# Side-chain preferences of a minibinder against a Bradyrhizobium Hpt domain-containing protein

Target, an Hpt domain-containing protein from Bradyrhizobium: MFEATFATAPNALETDPTREPEPLREPEQLREPGAFDVLVREIGEDGAGEVRAVFWSETCARLELFGALALGEHRARIGREAHSLKSAARTFGYLRLASLAQQLERTVNALGEPEYCDLLARMDAAFTAARAQDPQR

Starting design, a 71-residue minibinder: SLTDNQVADHIEHIKGKIEGLVAVGDPADAGDIESLLYLLYDLLKLAEKSSDARVKKAVEEGAAVYDKEMA

Folding the sequences together gives this model.
């Protein structure tokens, strides 16, 4: 009598939105290398450049807002802003920033002040680095 | 920079893509729909102060789609 089946069912739900990303040094890239070209195909080079400038300006403002808000009094607002940043960052291929924004969104209700400040610093660094690599045209 | 017609064209194009994917209803498209919604948002922000009649109409219609799908 013989039993052989250890099916590695690739199931299941690798669509789980709570999937934690690996540490930033591992597979989470700073930036998706073709993301801007996809936008150019959708709305032309000038259109893609203009909406990216909106994304840059709004991200700068949002990071400043996080630094200005007292965590203990503004957790719900910080969570909503983190959700928006995550989605905007994914659209422009700022993958590390999106991962950090997701982490902020998911942890904001229990996050302590030192961890919040550290997370904000990492988000700022990821945004700055990704923007520096983005095509300047 | 973009002309008013180009801005309106882009808003209408991205709105139409979102509407098309929503109509198909494939759950696998959820991430693409979300990305397109954020692109639509940026186009709406770019265009929100325009005085051009076509752009204003595109903004109104695009905002309605955005609000509906983000709900």
């Amino acid at each position: 009598m013989f039993e052989a089946t250890f099916a590695t069912a690739p199931n299941a739900l690798e669509t789980d939105p709570t999937r934690e990303p690996e540490p930033l040094r591992e597979p989470e890239q700073l930036r998706e290398p073709g993301a801007f070209d996809v936008l150019v195909r959708e709305i032309g080079e000038d259109g893609a450049g203009e909406v990216r400038a909106v994304f840059w300006s709004e991200t700068c403002a949002r990071l400043e807002l996080f630094g200005a808000l007292a965590l203990g009094e503004h957790r719900a607002r910080i969570g909503r802003e983190a959700h928006s940043l995550k989605s905007a960052a994914r659209t422009f291929g700022y993958l590390r920033l999106a991962s950090l924004a997701q982490q902020l969104e998911r942890t904001v209700n229990a996050l302590g002040e030192p961890e919040y400040c550290d997370l904000l610093a990492r988000m700022d660094a990821a945004f700055t680095a990704a923007r520096a690599q983005d095509p300047q045209r | 920079s973009l002309t008013d017609n180009q801005v309106a064209d882009h808003i209408e194009h991205i709105k139409g893509k979102i509407e098309g994917l929503v109509a198909v209803g494939d759950p696998a498209d959820a991430g693409d729909i979300e990305s397109l919604l954020y692109l639509l948002y940026d186009l709406l922000k770019l265009a929100e102060k325009s005085s051009d009649a076509r752009v204003k109409k595109a903004v109104e219609e695009g905002a309605a789609v955005y609000d509906k799908e983000m709900a």

The site lies on the target's helices. It combines hydrophobic residues (V38, L39, I43, V51, V54, F55, F92), acidic ones (E42, D46, E50, E58) and the smaller G47, S87, A88 and T91. In the starting design, the binder's N-terminal loop rests near target G47, its helix 1 meets E42 and I43, and its helix 2 covers the surface around V51 and T91.

All structures and binding effects described here are computed, and none is an experimental observation. Each trial is compared with the parent, the best design up to that point.

## The acidic residues and their hydrophobic neighbors

Trial 1 makes K17→L/Y41→F. Binder K17 forms a salt bridge with target E42, while Y41 only grazes target E58. The variant is less likely to bind, by the model, and has no reliable pose. Removing a charge and a hydroxyl beside acidic residues may cost polar interactions, but the two mutations cannot be judged separately.

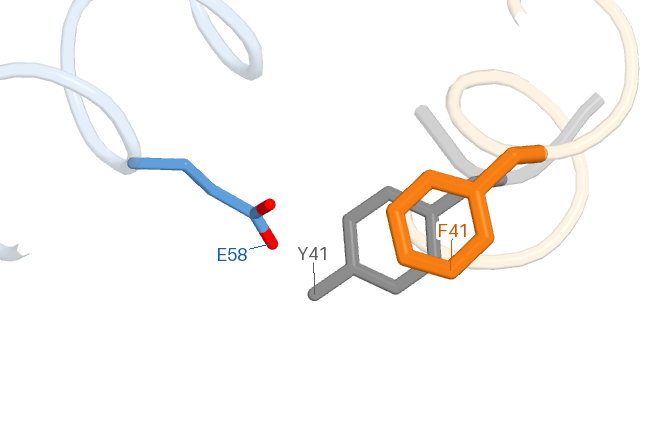
Y41→F beside target E58, with the old side chain gray, the new one orange and the target's residues blue. The close-ups each come from a single predicted structure, whose polar contacts are dashed; some don't hold up in repeat predictions, and the text doesn't count them.

Trial 2, L43→Y/K45→F, puts two aromatic rings on helix 2. Binder L43 rests on target V51, and K45 brushes V54 and E58. The predicted effect is strongly negative. No dependable placement emerges, possibly because the rings are too bulky for this stretch of the interface.

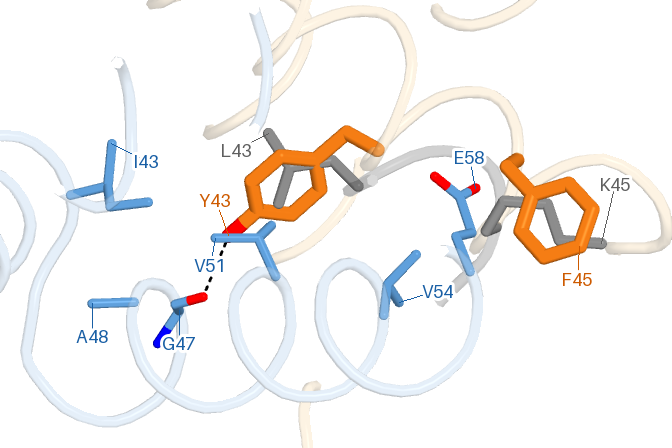
L43→Y/K45→F with target I43, G47, A48, V51, V54 and E58.

In trial 3, L2→I/H13→Y alters a loop leucine that lies against target D46, G47 and E50, and a histidine that hydrogen-bonds to the backbone and side chain of target E42. By the model, binding becomes less likely. The new pose is uncertain. Tyrosine may fail to reproduce histidine's bonding geometry, or isoleucine may fit the loop's contact surface less well.

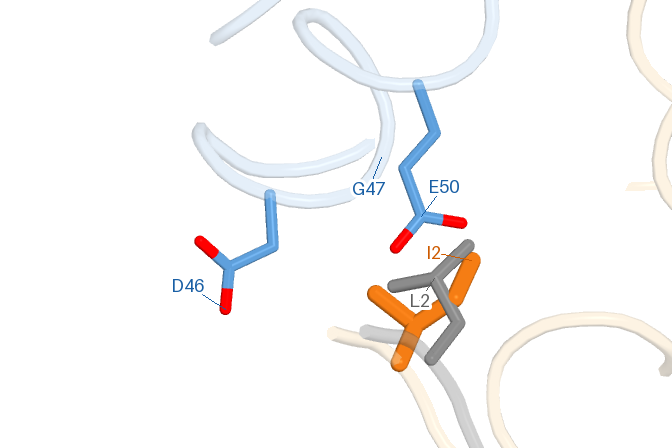
L2→I beside target D46, G47 and E50.

Trial 4 introduces S35→M/L36→Y on helix 2, where S35 scarcely reaches target T91 and L36 has no consistent partner. The predicted effect is positive, and this variant becomes the parent. Binder M35 now packs against target V38, while Y36 lies against target E42 and hydrogen-bonds to it. Both side chains are longer than those they replace, and their added reach plausibly explains the gain. The salt bridge from binder K17 to E42 disappears, which suggests that it is dispensable here.

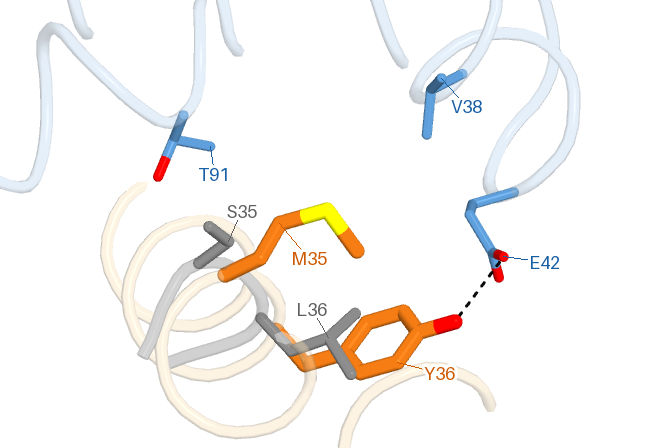
S35→M/L36→Y with target V38, E42 and T91.

## Both binder helices around target E42 and I43

Trial 5 tests I14→N/L43→A. Binder I14, on helix 1, contacts target I43, and binder L43 contacts target V51. The result is much less likely to bind, by the model, and cannot be placed with confidence. A polar amide and a lone methyl group are probably poor substitutes for larger aliphatic side chains against these nonpolar partners.

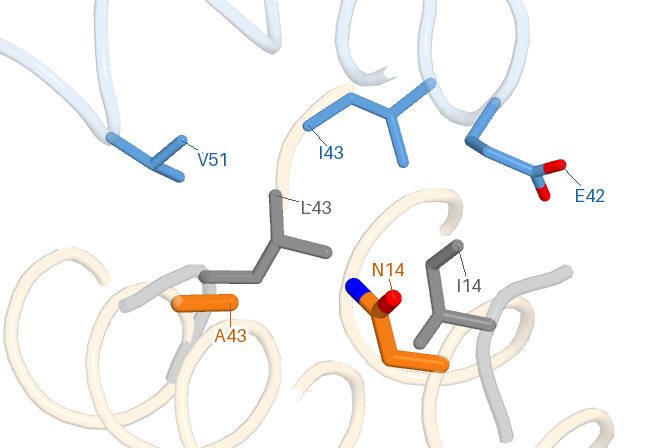
I14→N/L43→A near target E42, I43 and V51.

The mutations in trial 6 are H10→S/M35→Q. Binder H10 packs against target I43 and hydrogen-bonds to its backbone, and M35 touches target V38. The predicted effect is large and negative. S10 still touches I43 but lacks the hydrogen bond, and Q35 only skims target R90 and T91. Either loss could be responsible, and a new contact between binder L43 and target I43 does not appear to compensate.

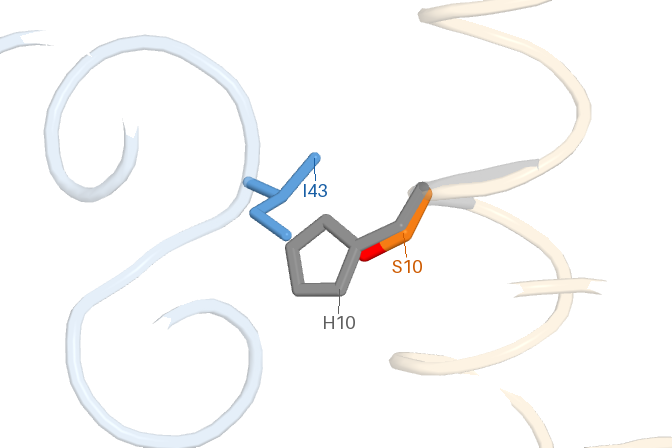
H10→S at target I43, with the parent overlaid on the variant's pose.

Trial 7, Y36→R/Y38→L, replaces the tyrosine bonded to target E42 and the one resting on target S87 and T91. By the model, this variant is far less likely to bind. The pose shifts, binder R36 and K17 form salt bridges with E42, and L38 retains only T91. Binder H13 loses its hydrogen bonds to E42, and binder L39 leaves target V51. Charge pairing apparently cannot make up for the disturbed hydrogen bonding and packing.

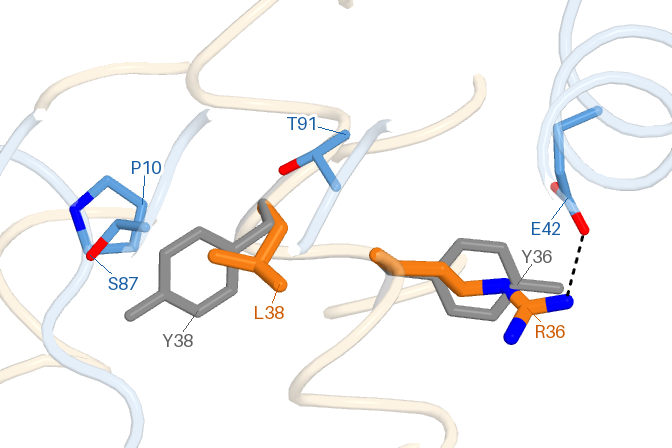
Y36→R/Y38→L with target P10, E42, S87 and T91, the parent overlaid on the variant's pose.

Trial 8 makes Y36→H/Y41→K. In the parent, these tyrosines hydrogen-bond to target E42 and E58, respectively. The predicted effect is negative. H36 hardly reaches E42, and binder H13 loses its bond to that residue's backbone, although K41 forms a salt bridge with E58 and K17 regains one with E42. Exposed salt bridges often contribute little because water already solvates the charges well, which may explain why they do not offset the losses.

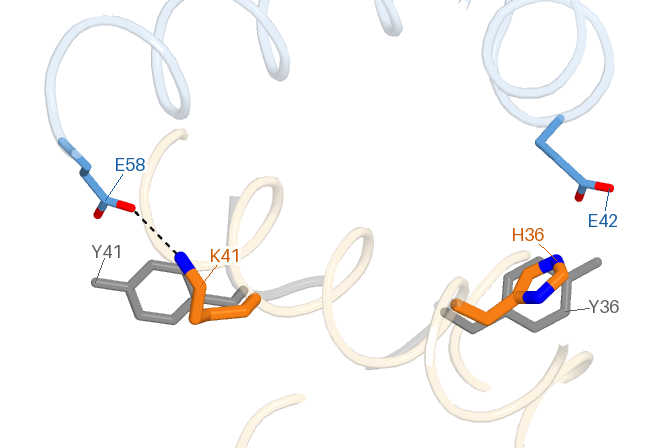
Y36→H/Y41→K beside target E42 and E58.

## The surface around target V51 and its borders

Trial 9 combines H10→Y/L39→Q. Binder H10 bonds to the backbone of target I43, and binder L39 sits against target L39 and V51. Binding is much less likely, by the model, with no well-defined pose. Glutamine may be costly to bury on this hydrophobic surface, though the larger ring at position 10 could also contribute.

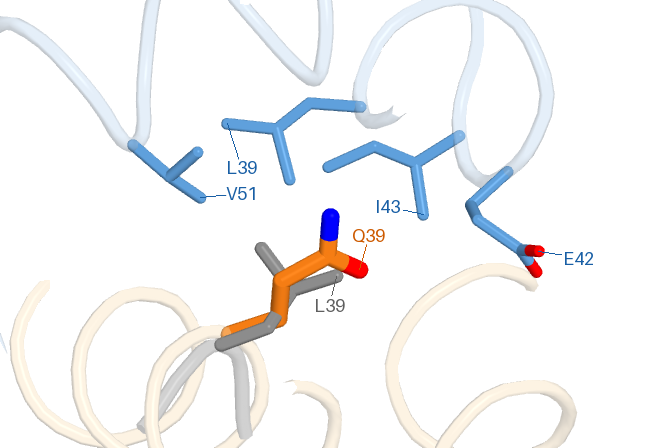
L39→Q near target L39, E42, I43 and V51, with the variant overlaid on the parent's pose.

Trial 10, L39→I/L46→I, exchanges two helix 2 leucines for their β-branched isomer. The first touches target L39 and V51, the second target E50 and V54. This design is more likely to bind, by the model, and both mutations are carried forward. Binder I39 keeps only target L39, I46 adds V51 to its partners, and binder D42 loses contact with target F92. Since the chemistry stays hydrophobic, a better fit in shape is the likely cause, though neither mutation can be credited alone.

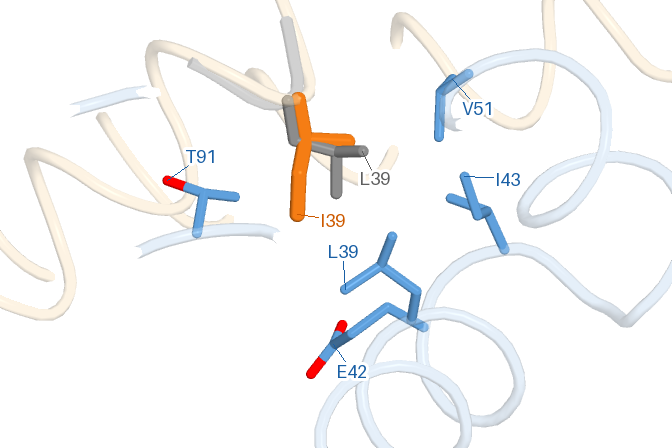
L39→I among target L39, E42, I43, V51 and T91.

In trial 11, D42→E lengthens a binder acid that contacts target V51 and V54 and sits near the like-charged E58. The predicted effect is negative. The glutamate keeps the same neighbors, but binder Y41 loses its hydrogen bond and packing with E58, which pairs with binder K45 instead. The extra methylene may unsettle the tyrosine's contact while leaving the repulsion unrelieved.

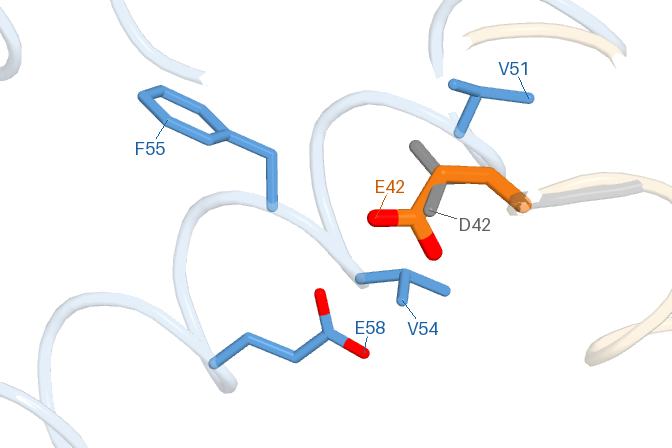
D42→E with target V51, V54, F55 and E58, the parent overlaid on the variant's pose.

Trial 12, H10→Y/H13→A, changes the helix 1 histidines that bond to the backbone of target I43 and E42. Here the predicted effect is strongly negative. In a shifted pose, Y10 preserves the bond to I43 and adds contact with target G47, whereas A13 makes no lasting contact. Loss of the H13 hydrogen bonds is a plausible cause, although this pair does not isolate it.

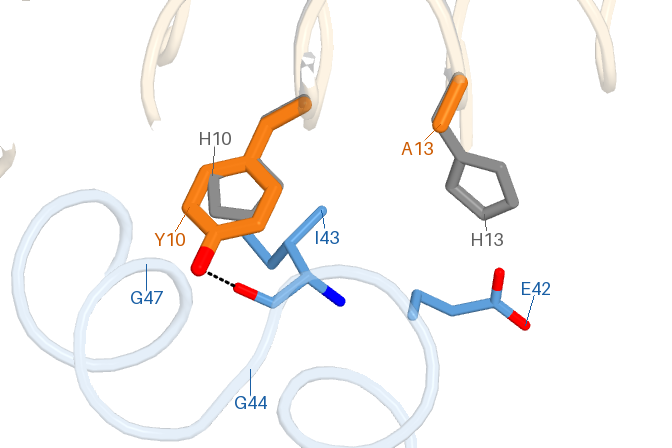
H10→Y/H13→A beside target E42, I43, G44 and G47.

Trial 13 makes L2→H in the loop that covers target D46, G47 and E50. By the model, the variant is far less likely to bind. H2 hydrogen-bonds to E50 and to the backbone of G47, but it leaves D46, the binder moves, and H13 loses its bond to the backbone of target E42. The new polar contacts seem to come at the expense of helix 1's alignment.

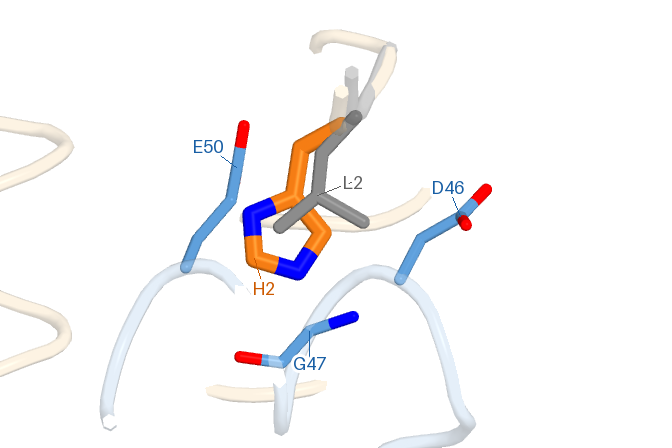
L2→H with target D46, G47 and E50, the parent overlaid on the variant's pose.

## Helix 2 across target V51, E58 and T91

Trial 14, L43→E, places an acid where the binder's leucine meets target V51. The predicted effect is large and negative, and no trustworthy pose results. Burying a carboxylate against valine, within an already acidic site, is probably unfavorable. Together with the tyrosine and alanine variants, this single mutation points to a need for a medium-sized aliphatic side chain.

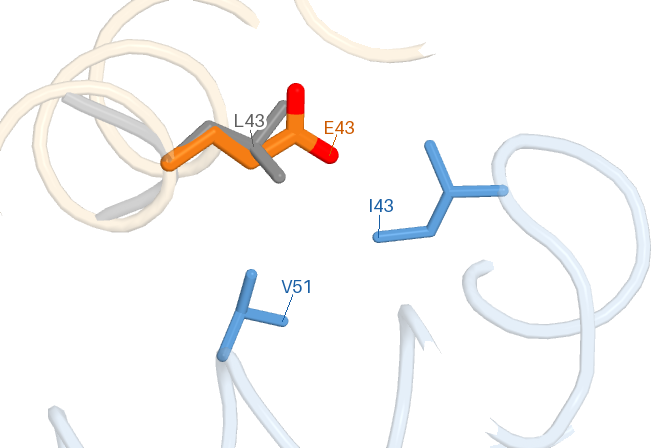
L43→E near target I43 and V51, with the variant overlaid on the parent's pose.

Trial 15 tests M35→Q/D42→W. In this parent, binder M35 rests on target T91, and D42 contacts V51 and V54 close to E58. The variant is much less likely to bind, by the model. W42 spreads over target V51, V54, F55, A88, T91 and F92, while the pose shifts and Q35 only grazes T91. The indole may displace the helix despite its broad contact, or the loss of methionine, shared with trial 6, may dominate.

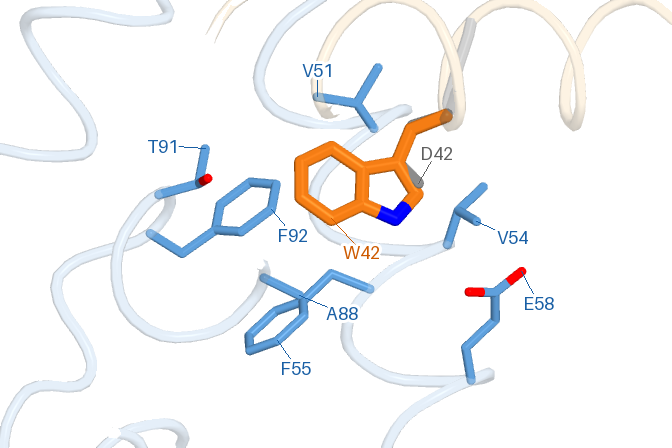
D42→W among target V51, V54, F55, E58, A88, T91 and F92.

Trial 16 applies Y41→F alone, removing the hydroxyl from a tyrosine that packs against target E58 and hydrogen-bonds to it. The predicted effect is negative. F41 has no persistent target contact, and E58 forms a salt bridge with binder K45. The hydroxyl therefore appears to hold the ring at the interface, consistent with trials 1 and 8.

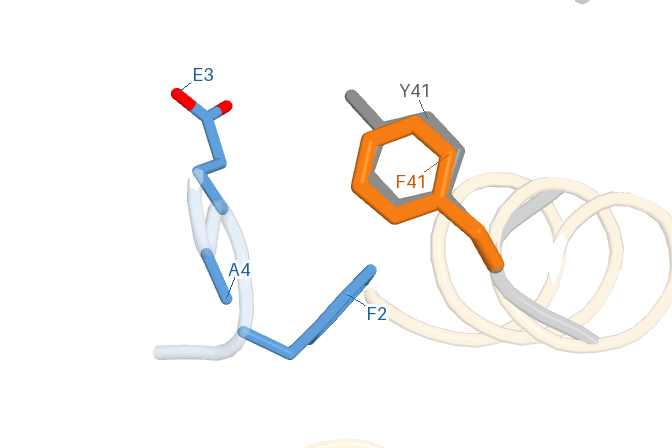
Y41→F with target F2, E3 and A4, the parent overlaid on the variant's pose.

Trial 17, Y38→V, shortens the binder side chain lying on target S87, A88 and T91. By the model, this design is far more likely to bind, and it replaces the parent. Valine keeps the same partners, binder K45 gains contact with target V54, and binder D42 is no longer close to target E58. A compact side chain may let helix 2 settle with less repulsion. Leucine at this position accompanies a large predicted loss in trial 7, but its effect there cannot be separated from that of Y36→R.

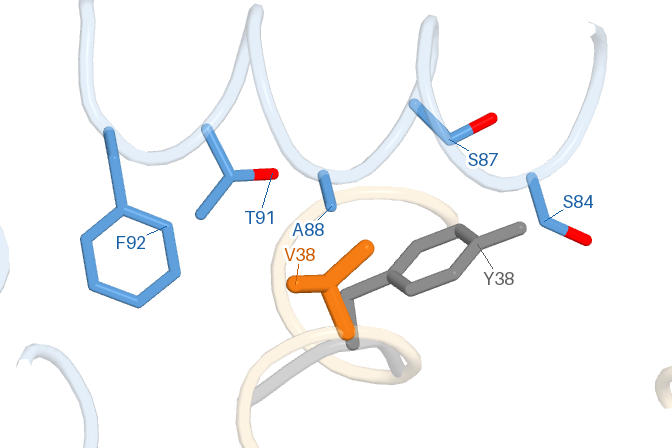
Y38→V beside target S84, S87, A88, T91 and F92.

## The whole interface

The best design overall comes from trial 17 and carries S35→M/L36→Y/Y38→V/L39→I/L46→I. By the model, it is far more likely to bind than the starting design, and its interface is predicted with confidence.

Final design: SLTDNQVADHIEHIKGKIEGLVAVGDPADAGDIEMYLVILYDLLKIAEKSSDARVKKAVEEGAAVYDKEMA

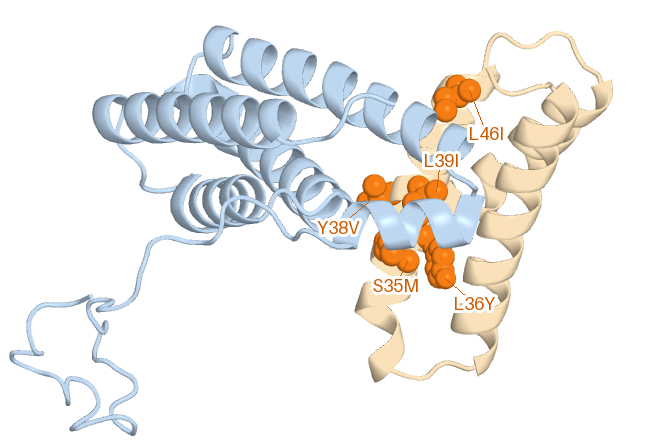
The final complex, with the target pale blue, the binder pale orange and the side chains that differ from the start shown as orange spheres.

The predictions favor a binder that packs with aliphatic side chains of modest size. Binder L2 covers the surface around target G47, I14 meets target I43, and L43 and I46 meet target V51. Binder M35 reaches target V38 and T91, while valine at position 38, the clearest single-mutation gain, fits against target S87, A88 and T91. Isoleucine at position 39 belongs to a favored pair, although it is not among the final design's steady contacts.

For polar contacts, the predictions favor histidine and tyrosine hydrogen bonds over added salt bridges. Binder H10 and H13 engage the target backbone at I43 and E42, Y36 bonds to target E42, and Y41 bonds to target E58. Binder E34 bonds to target S87 but is never varied. Single mutations support the preferences at binder positions 2, 38, 41, 42 and 43, and the others rest on paired changes.

The predictions disfavor polar replacements at the binder's hydrophobic positions, anything tried in place of L43, larger replacements for D42, and removal of the Y41 hydroxyl. They also disfavor added contacts that come with a shifted pose or with loss of the backbone hydrogen bond between binder H13 and target E42.